# Designing a minibinder against a Pseudoalteromonas DUF3224 protein

The target is a DUF3224 domain-containing protein from Pseudoalteromonas.

Target sequence: MKLAGIFQVIDWQESDVDLLDNETKITHAIVQQTYKGDLVGTSTVHYLLYYDKEGNAAFNGLEIFKHESNEESTLVIRHEGRFKDGIASSNFSIINCEYNQDMIGKTGSFKSIEGQKSTYLIE

Starting binder: NSSEYYARWVVDASIARLYELGLVDEVEEFIEERGLDLDIEFIEEDGERFARFTGEVSDARSLYVFLNRGLFDYDDDYAEYLRFFKAEQ

In silico complex, binder last:
């Protein structure tokens, strides 16, 4: 089953975790998102980001998505991604799904587009 | 000390756009509430006036997300009014 659509980041709160030196750091971001397309709902993501001196980043994260029509219908998603030259992208996997065990282990990706939106695909 | 160069990121927001969206006071309050460390200047480009916010990528991104949060369903000519990019040296 293939799921696709767009999400938009609607809030980004970021805090320093380790100030490694004057030019690089590790941060934690708490992110709120709204989904459209095959998934309709909202999510909260916790990212851990390593920034290099250019402001590019490698990140990982855990996301809890909730369907708007039924908040008990949740996905837990694990991300591994990067922010480079203004573009965010991630390869992710579904590590839990409360309503469909067959979703667990499925993989997907997102890539950012203008307006703090991203296209997503789950296969 | 040449090792003190840091990447700077920029958010440009059209002043007319900020007024249209009712965000002029909200931007100042958001920056203060979140403790964002952004330098502010005003520029003009092709007859359009912008507020230009410059700082570290995490602060600039937080502001850019805030400015975009209500625009999900709009098909605006977005790049002319609200921009996020790495500053050039």
């Amino acid at each position: 089953m293939k799921l696709a659509g767009i999400f938009q980041v609607i809030d980004w709160q970021e805090s320093d975790v380790d100030l490694l030196d004057n030019e690089t750091k590790i941060t934690h971001a708490i992110v709120q998102q709204t989904y459209k397309g095959d998934l309709v709902g909202t999510s909260t993501v916790h990212y851990l980001l390593y920034y290099d001196k250019e402001g590019n980043a490698a990140f990982n994260g855990l996301e809890i998505f909730k369907h708007e029509s039924n908040e008990e219908s949740t996905l837990v998603i694990r991300h591994e991604g990067r922010f480079k030259d203004g573009i965010a992208s991630s390869n992710f996997s579904i590590i839990n799904c409360e309503y469909n065990q067959d979703m667990i282990g499925k993989t997907g990706s997102f890539k950012s587009i203008e307006g703090q939106k991203s296209t997503y695909l789950i296969e | 000390n040449s090792s003190e160069y840091y990447a700077r990121w920029v958010v440009d927001a059209s002043i007319a756009r900020l007024y249209e969206l009712g965000l002029v006071d909200e931007v100042e309050e958001f920056i203060e509430e979140r403790g964002l460390d952004l330098d502010i200047e005003f520029i003009e480009e092709d007859g359009e006036r912008f507020a230009r916010f410059t700082g570290e990528v995490s602060d600039a991104r937080s502001l850019y997300v805030f400015l975009n949060r209500g625009l999900f369903d709009y098909d605006d000519d977005y790049a002319e009014y609200l921009r996020f990019f790495k500053a050039e040296q």

All structures here are models, and every effect on binding is a computed estimate that no experiment has tested.

## The third helix and its surroundings

The starting binder is our first baseline. On its third helix, S62 hydrogen-bonds to the backbone of target W12, and V65 nestles against target V9, I10, D11, W12 and Q116. Would S62→W + V65→H disrupt binding?

Result: Yes, predicted binding is severely disrupted, and the baseline stays. No reliable bound arrangement emerges. The larger side chains probably crowd a close-fitting surface, though neither can be blamed individually.

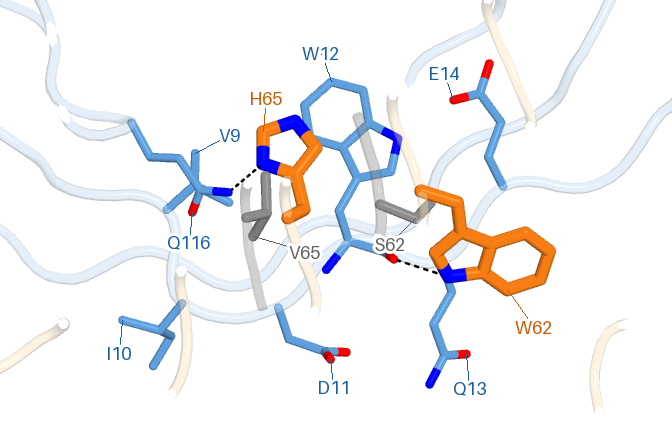
S62→W + V65→H near target V9 to E14 and Q116, with old side chains gray, new ones orange and target residues blue. Dashes in these pictures mark polar contacts in a single prediction; the description keeps to bonds found in a majority of the models.

Farther along, binder R69 touches target I10. Binder F72 contacts target I6, F7, Q8, K36 and K117, with backbone hydrogen bonds to Q8 and K117. Assume R69→I + F72→N is introduced. Is binding predicted to drop?

Result: No, it is predicted to stay about level, and the baseline holds. I69 touches target Q8 and I10, N72 has no lasting contact, and binder D73 loses its salt bridge to target K36. Either F72 contributes little, or new contacts compensate, including a hydrogen bond from binder Y78 to the target G115 backbone.

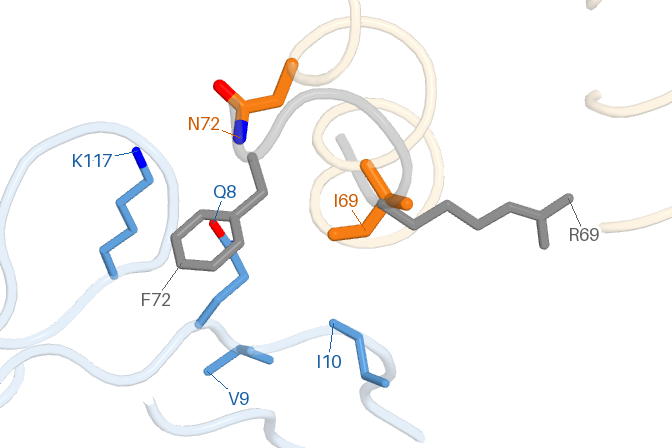
R69→I + F72→N beside target Q8, V9, I10 and K117, with the old binder laid onto the new pose.

Binder Y6, in a loop near the N-terminus, rests against target N22 and E23, while V65 meets target V9 to W12 and Q116. Does Y6→W + V65→R weaken or strengthen the association?

Result: It greatly weakens the modeled association and is discarded. The binder cannot be placed with confidence. Both variants with a large polar residue at 65 fail this way, which suggests crowding there, although each carries a second mutation.

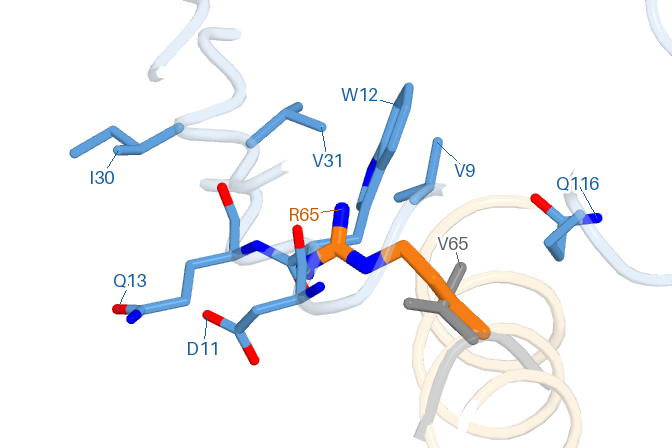
V65→R laid onto the earlier design's pose, near target residues including V9, D11, W12 and Q116.

K86, on the binder's fourth strand, lies against target E54. True or false: compared with the baseline, K86→R changes binding very little.

Result: True in the prediction, so lysine stays. R86 forms a salt bridge with target E54 and a hydrogen bond to its backbone. Such bonds may only repay the cost of taking charged groups out of water.

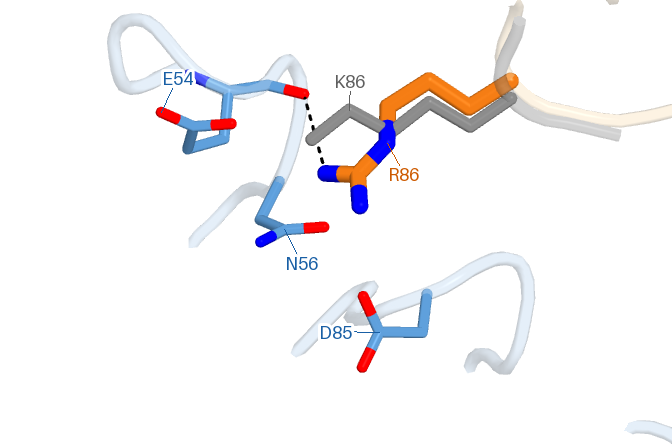
K86→R with target E54, N56 and D85.

R34, on the binder's second helix, forms a salt bridge with target D11 and touches Q13. Binder F72 meets target I6 to Q8, K36 and K117. Would R34→Y + F72→D be a gain or a loss for binding?

Result: A predicted loss, and neither mutation is kept. Y34 still touches target Q13 but lacks the salt bridge, and D72 makes no stable contact. Since losing F72 is tolerated in the asparagine variant, the missing R34 bridge or the new negative charge is a likelier cause.

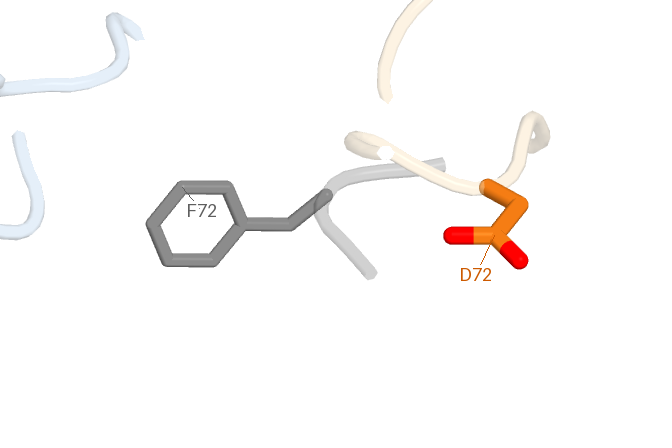
F72→D, with the old binder laid onto the new pose and no target residue close enough to draw.

Binder Y78 sits in a loop with no consistent target contact. Would Y78→V disrupt binding?

Result: No, modeled binding looks undisturbed, and the baseline stands. V78 also has no regular partner, which probably explains the tolerance. Elsewhere, binder Y6 gains a hydrogen bond to the target T24 backbone while binder F72 sheds some contacts.

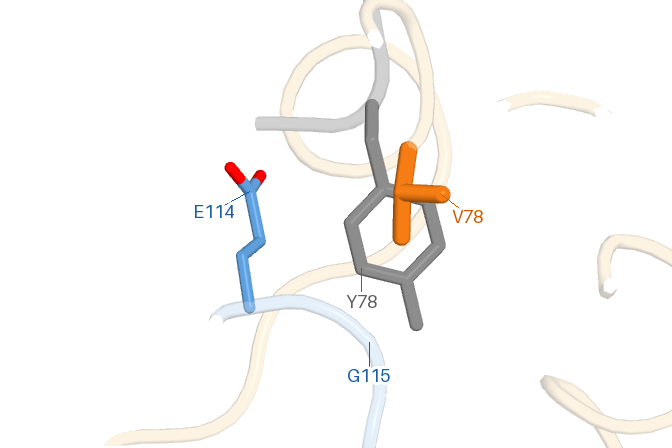
Y78→V near target E114 and G115.

On the third helix, binder N68 touches target G115 and makes a backbone hydrogen bond to target Q8. Assume N68→S is introduced. Is binding predicted to drop?

Result: No, it is predicted to hold roughly steady, and the variant is set aside. S68 keeps the G115 contact but loses the Q8 bond. New hydrogen bonds from binder W9 and Y64 to the backbones of target E54 and G115, respectively, may offset that loss.

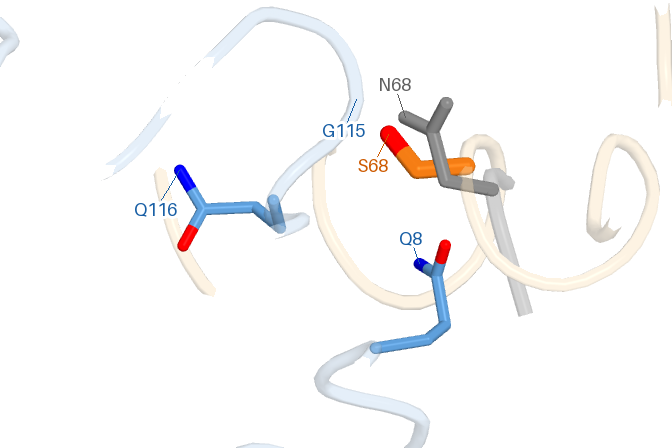
N68→S with target Q8, G115 and Q116.

F84, on the binder's fourth strand, leans against target F83. Does F84→M weaken or strengthen the association?

Result: It does neither appreciably in the model, and phenylalanine remains. M84 makes no lasting contact, so this pairing of aromatic rings appears dispensable.

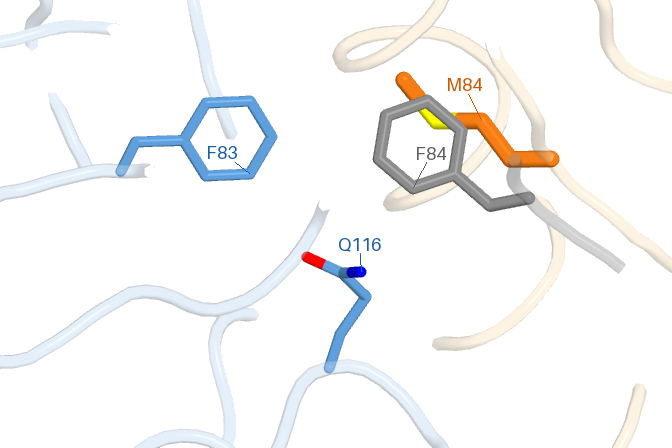
F84→M near target F83 and Q116.

Return to binder V65, seated against target V9 to W12 and Q116. True or false: V65→I changes binding very little.

Result: True as computed, so the baseline is unchanged. I65 touches the same target residues. The site seems to accept one more carbon on a branched side chain without rewarding it.

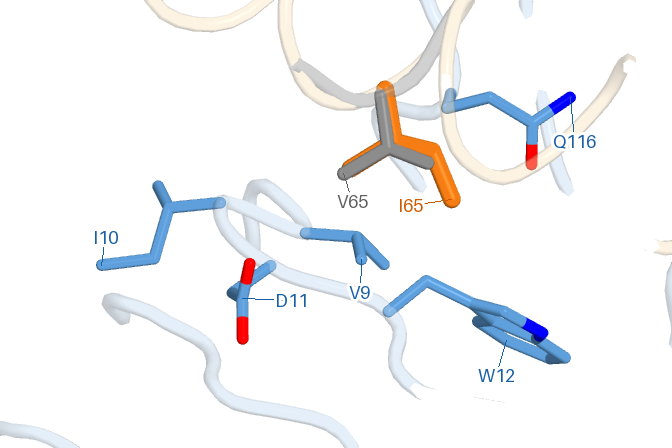
V65→I among target V9, I10, D11, W12 and Q116.

Binder N68 still contacts target Q8 and G115. Would N68→Y be a gain or a loss for binding?

Result: A loss in predicted binding, so tyrosine is rejected. Y68 hydrogen-bonds to the target G115 backbone, but binder positions 68 and 72 lose their bonds to target Q8. The serine variant loses those too without penalty, so the ring's bulk is the more plausible problem.

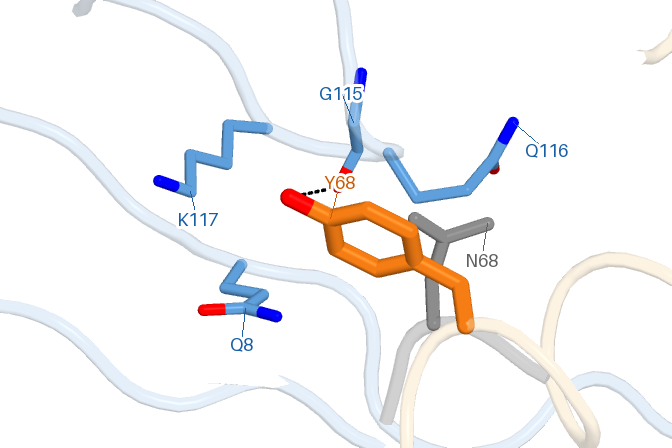
N68→Y beside target Q8, G115, Q116 and K117.

## The N-terminal loop and the helix face

Binder Y6 lies against N22 and E23 in a target loop. Would Y6→R disrupt binding?

Result: No, it greatly enhances predicted binding and becomes the new baseline. R6 keeps both contacts and hydrogen-bonds to the backbones of target D21 and T24. Binder W9 also gains a bond to the target E54 backbone and a contact with target G55. Arginine probably suits this loop because it donates hydrogen bonds to backbone carbonyls while bringing positive charge near the acidic D21 and E23.

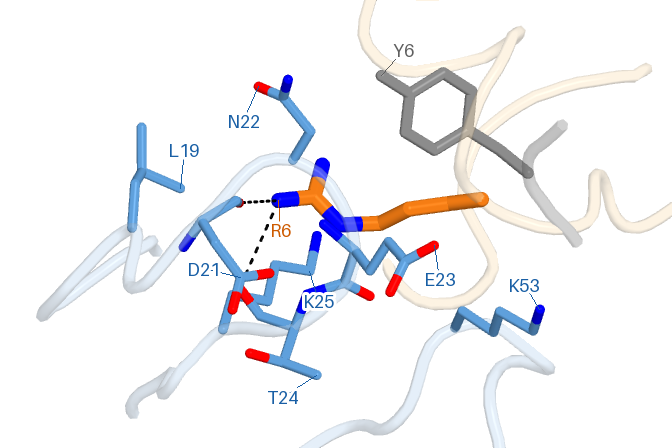
Y6→R with target L19, D21 to K25, and K53.

Binder S62 offers a hydrogen bond to the backbone of target W12. Assume S62→D is introduced into the new baseline. Is binding predicted to drop?

Result: Yes, it is predicted to drop steeply, and serine stays. D62 touches target W12 without the hydrogen bond and sits close to target E14. Exchanging a hydroxyl for a carboxylate likely costs twice, by removing a donor and by bringing negative charges together.

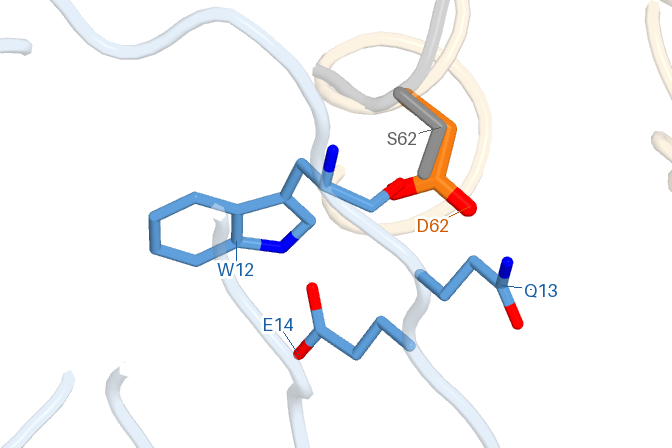
S62→D beside target W12, Q13 and E14.

Binder R6 holds the target loop from D21 to T24, and V57, on the binder's third helix, touches target Y51 and G55. Does R6→H + V57→Y weaken or strengthen the association?

Result: It sharply weakens the computed association, and the baseline holds. There is no trustworthy complex to inspect. Histidine lacks arginine's reach and dependable charge, and tyrosine may crowd position 57, but the effects cannot be separated.

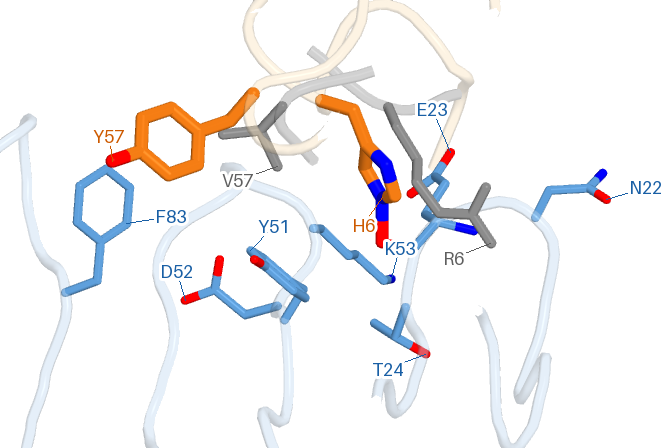
R6→H + V57→Y with target N22 to T24, Y51 to K53, and F83.

Binder V65 sits against target V9 to W12 and Q116, and binder N68 contacts target Q8 and G115. True or false: compared with the baseline, V65→T + N68→S changes binding very little.

Result: False; predicted binding improves, and both mutations join R6 in the baseline. T65 keeps the contacts with target V9 to W12 and hydrogen-bonds to Q116. S68 touches target G115 and Q116, and binder Y64 bonds to the G115 backbone. Threonine plausibly helps by adding a hydroxyl within valine's shape. Serine alone is neutral on the earlier baseline, but threonine is untested alone, so the credit belongs to the pair.

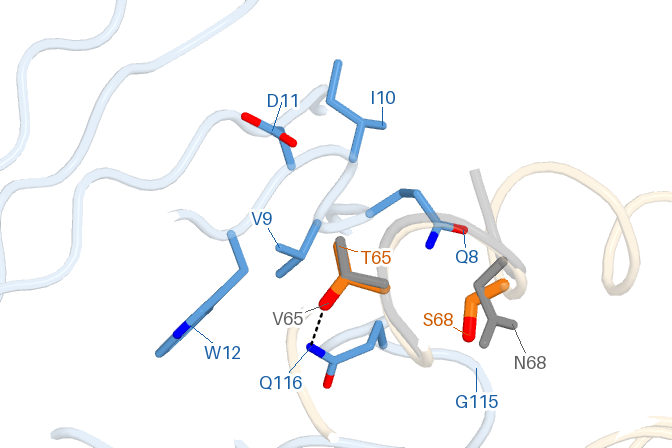
V65→T + N68→S among target Q8 to W12, G115 and Q116.

## The N-terminal loop and the second helix

Binder Y5 touches target N22. Would Y5→N be a gain or a loss for binding?

Result: Neither one, by prediction, and tyrosine stays. N5 touches the same residue, suggesting that this contact needs no aromatic ring.

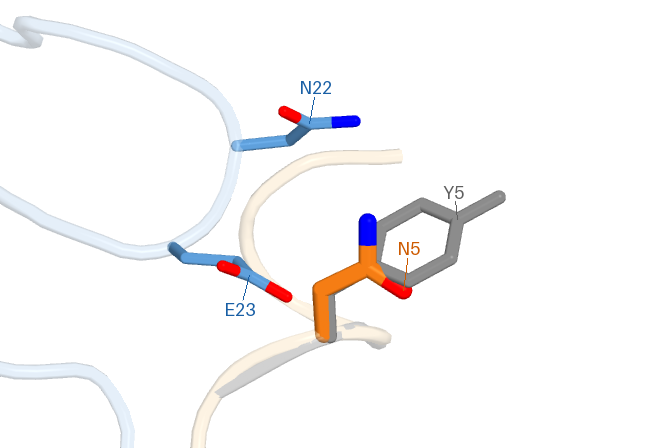
Y5→N near target N22 and E23.

In this baseline, binder R6 hydrogen-bonds to the backbone of target N22, touches E23 and lies near the target's positively charged K25. Would the reversal R6→Y disrupt binding?

Result: Yes, predicted binding falls a long way, so arginine is retained. Y6 bonds to the target D21 backbone and touches target N22 through K25, so the contacts alone do not explain the fall. Attraction between arginine and the acidic loop would fit the outcomes in both directions.

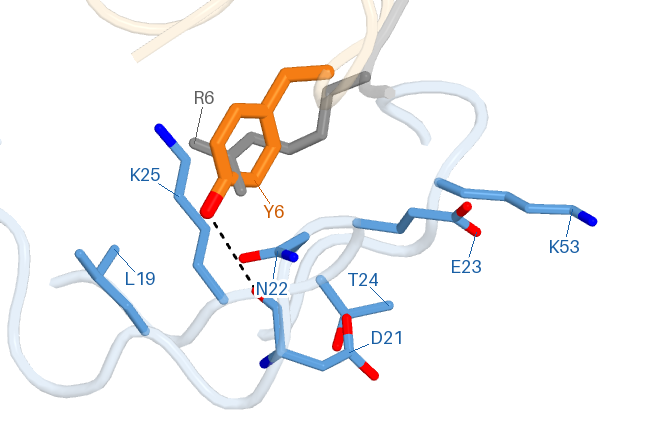
R6→Y with target L19, D21 to K25, and K53.

Binder Y5 contacts target N22, whereas E29, on the binder's second helix, has no regular target partner. Assume Y5→N + E29→D is introduced. Is binding predicted to drop?

Result: No, it is predicted to stay about level, and neither mutation is adopted. N5 preserves the contact and D29 makes none that lasts, so the target probably meets much the same surface.

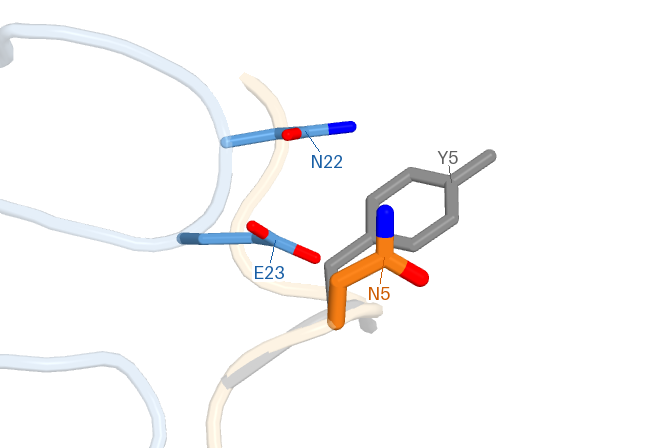
Y5→N in the double variant, beside target N22 and E23.

Now take binder E29 by itself, with no stable target contact. Does E29→D weaken or strengthen the association?

Result: It does neither noticeably in the model, and the baseline stands. D29 remains unengaged, though binder R6 picks up a contact with target N22. Shortening a side chain outside the interface while keeping its charge apparently matters little.

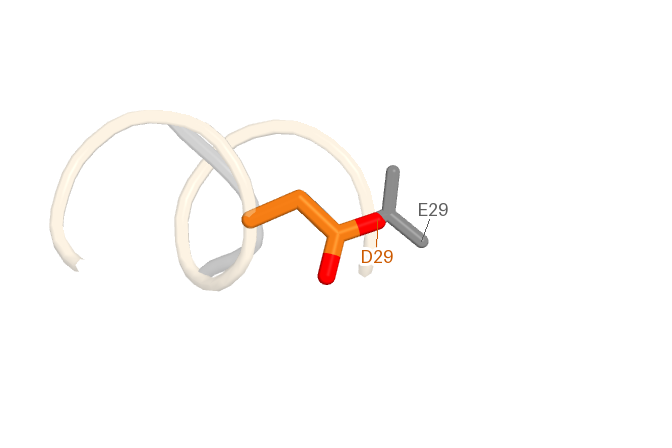
E29→D, with no target residue close enough to draw.

## The interface as a whole

The best design carries Y6→R + V65→T + N68→S. It is predicted to bind far better than the starting binder, and its interface is modeled with confidence.

Final binder: NSSEYRARWVVDASIARLYELGLVDEVEEFIEERGLDLDIEFIEEDGERFARFTGEVSDARSLYTFLSRGLFDYDDDYAEYLRFFKAEQ

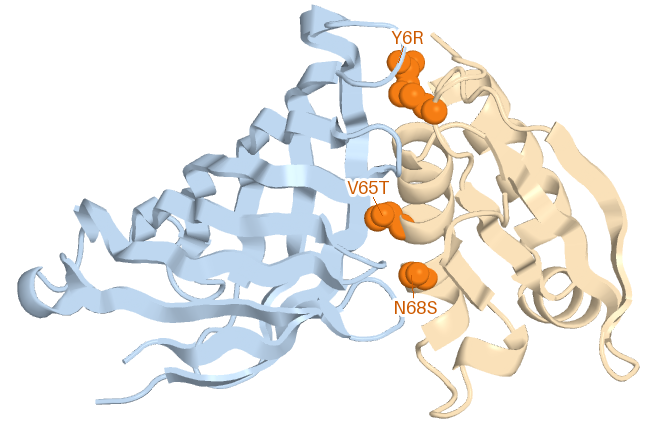
The whole final complex, with the target pale blue, the binder pale orange and the side chains that differ from the start as orange spheres.

What does this target want from a binder? The predictions most clearly favor arginine at binder position 6, facing the target's acidic D21 to T24 loop. Along the binder's third helix they favor small hydroxyl-bearing side chains: serine at 62 for the target W12 backbone, and threonine at 65 together with serine at 68 near target G115 and Q116.

The modeled interface also rests on salt bridges from binder R34, E56 and R61 to target D11, K25 and E14, respectively, and on the aromatic binder W9 against target F83, although none is tested alone. Binder positions 5, 29, 78, 84 and 86 tolerate the mutations tried.

The predictions disfavor a negative charge at 62, a bulky ring at 68 and giving up R6. Less certainly, because the evidence comes from paired mutations, they also argue against much larger side chains at 57, 62 and 65.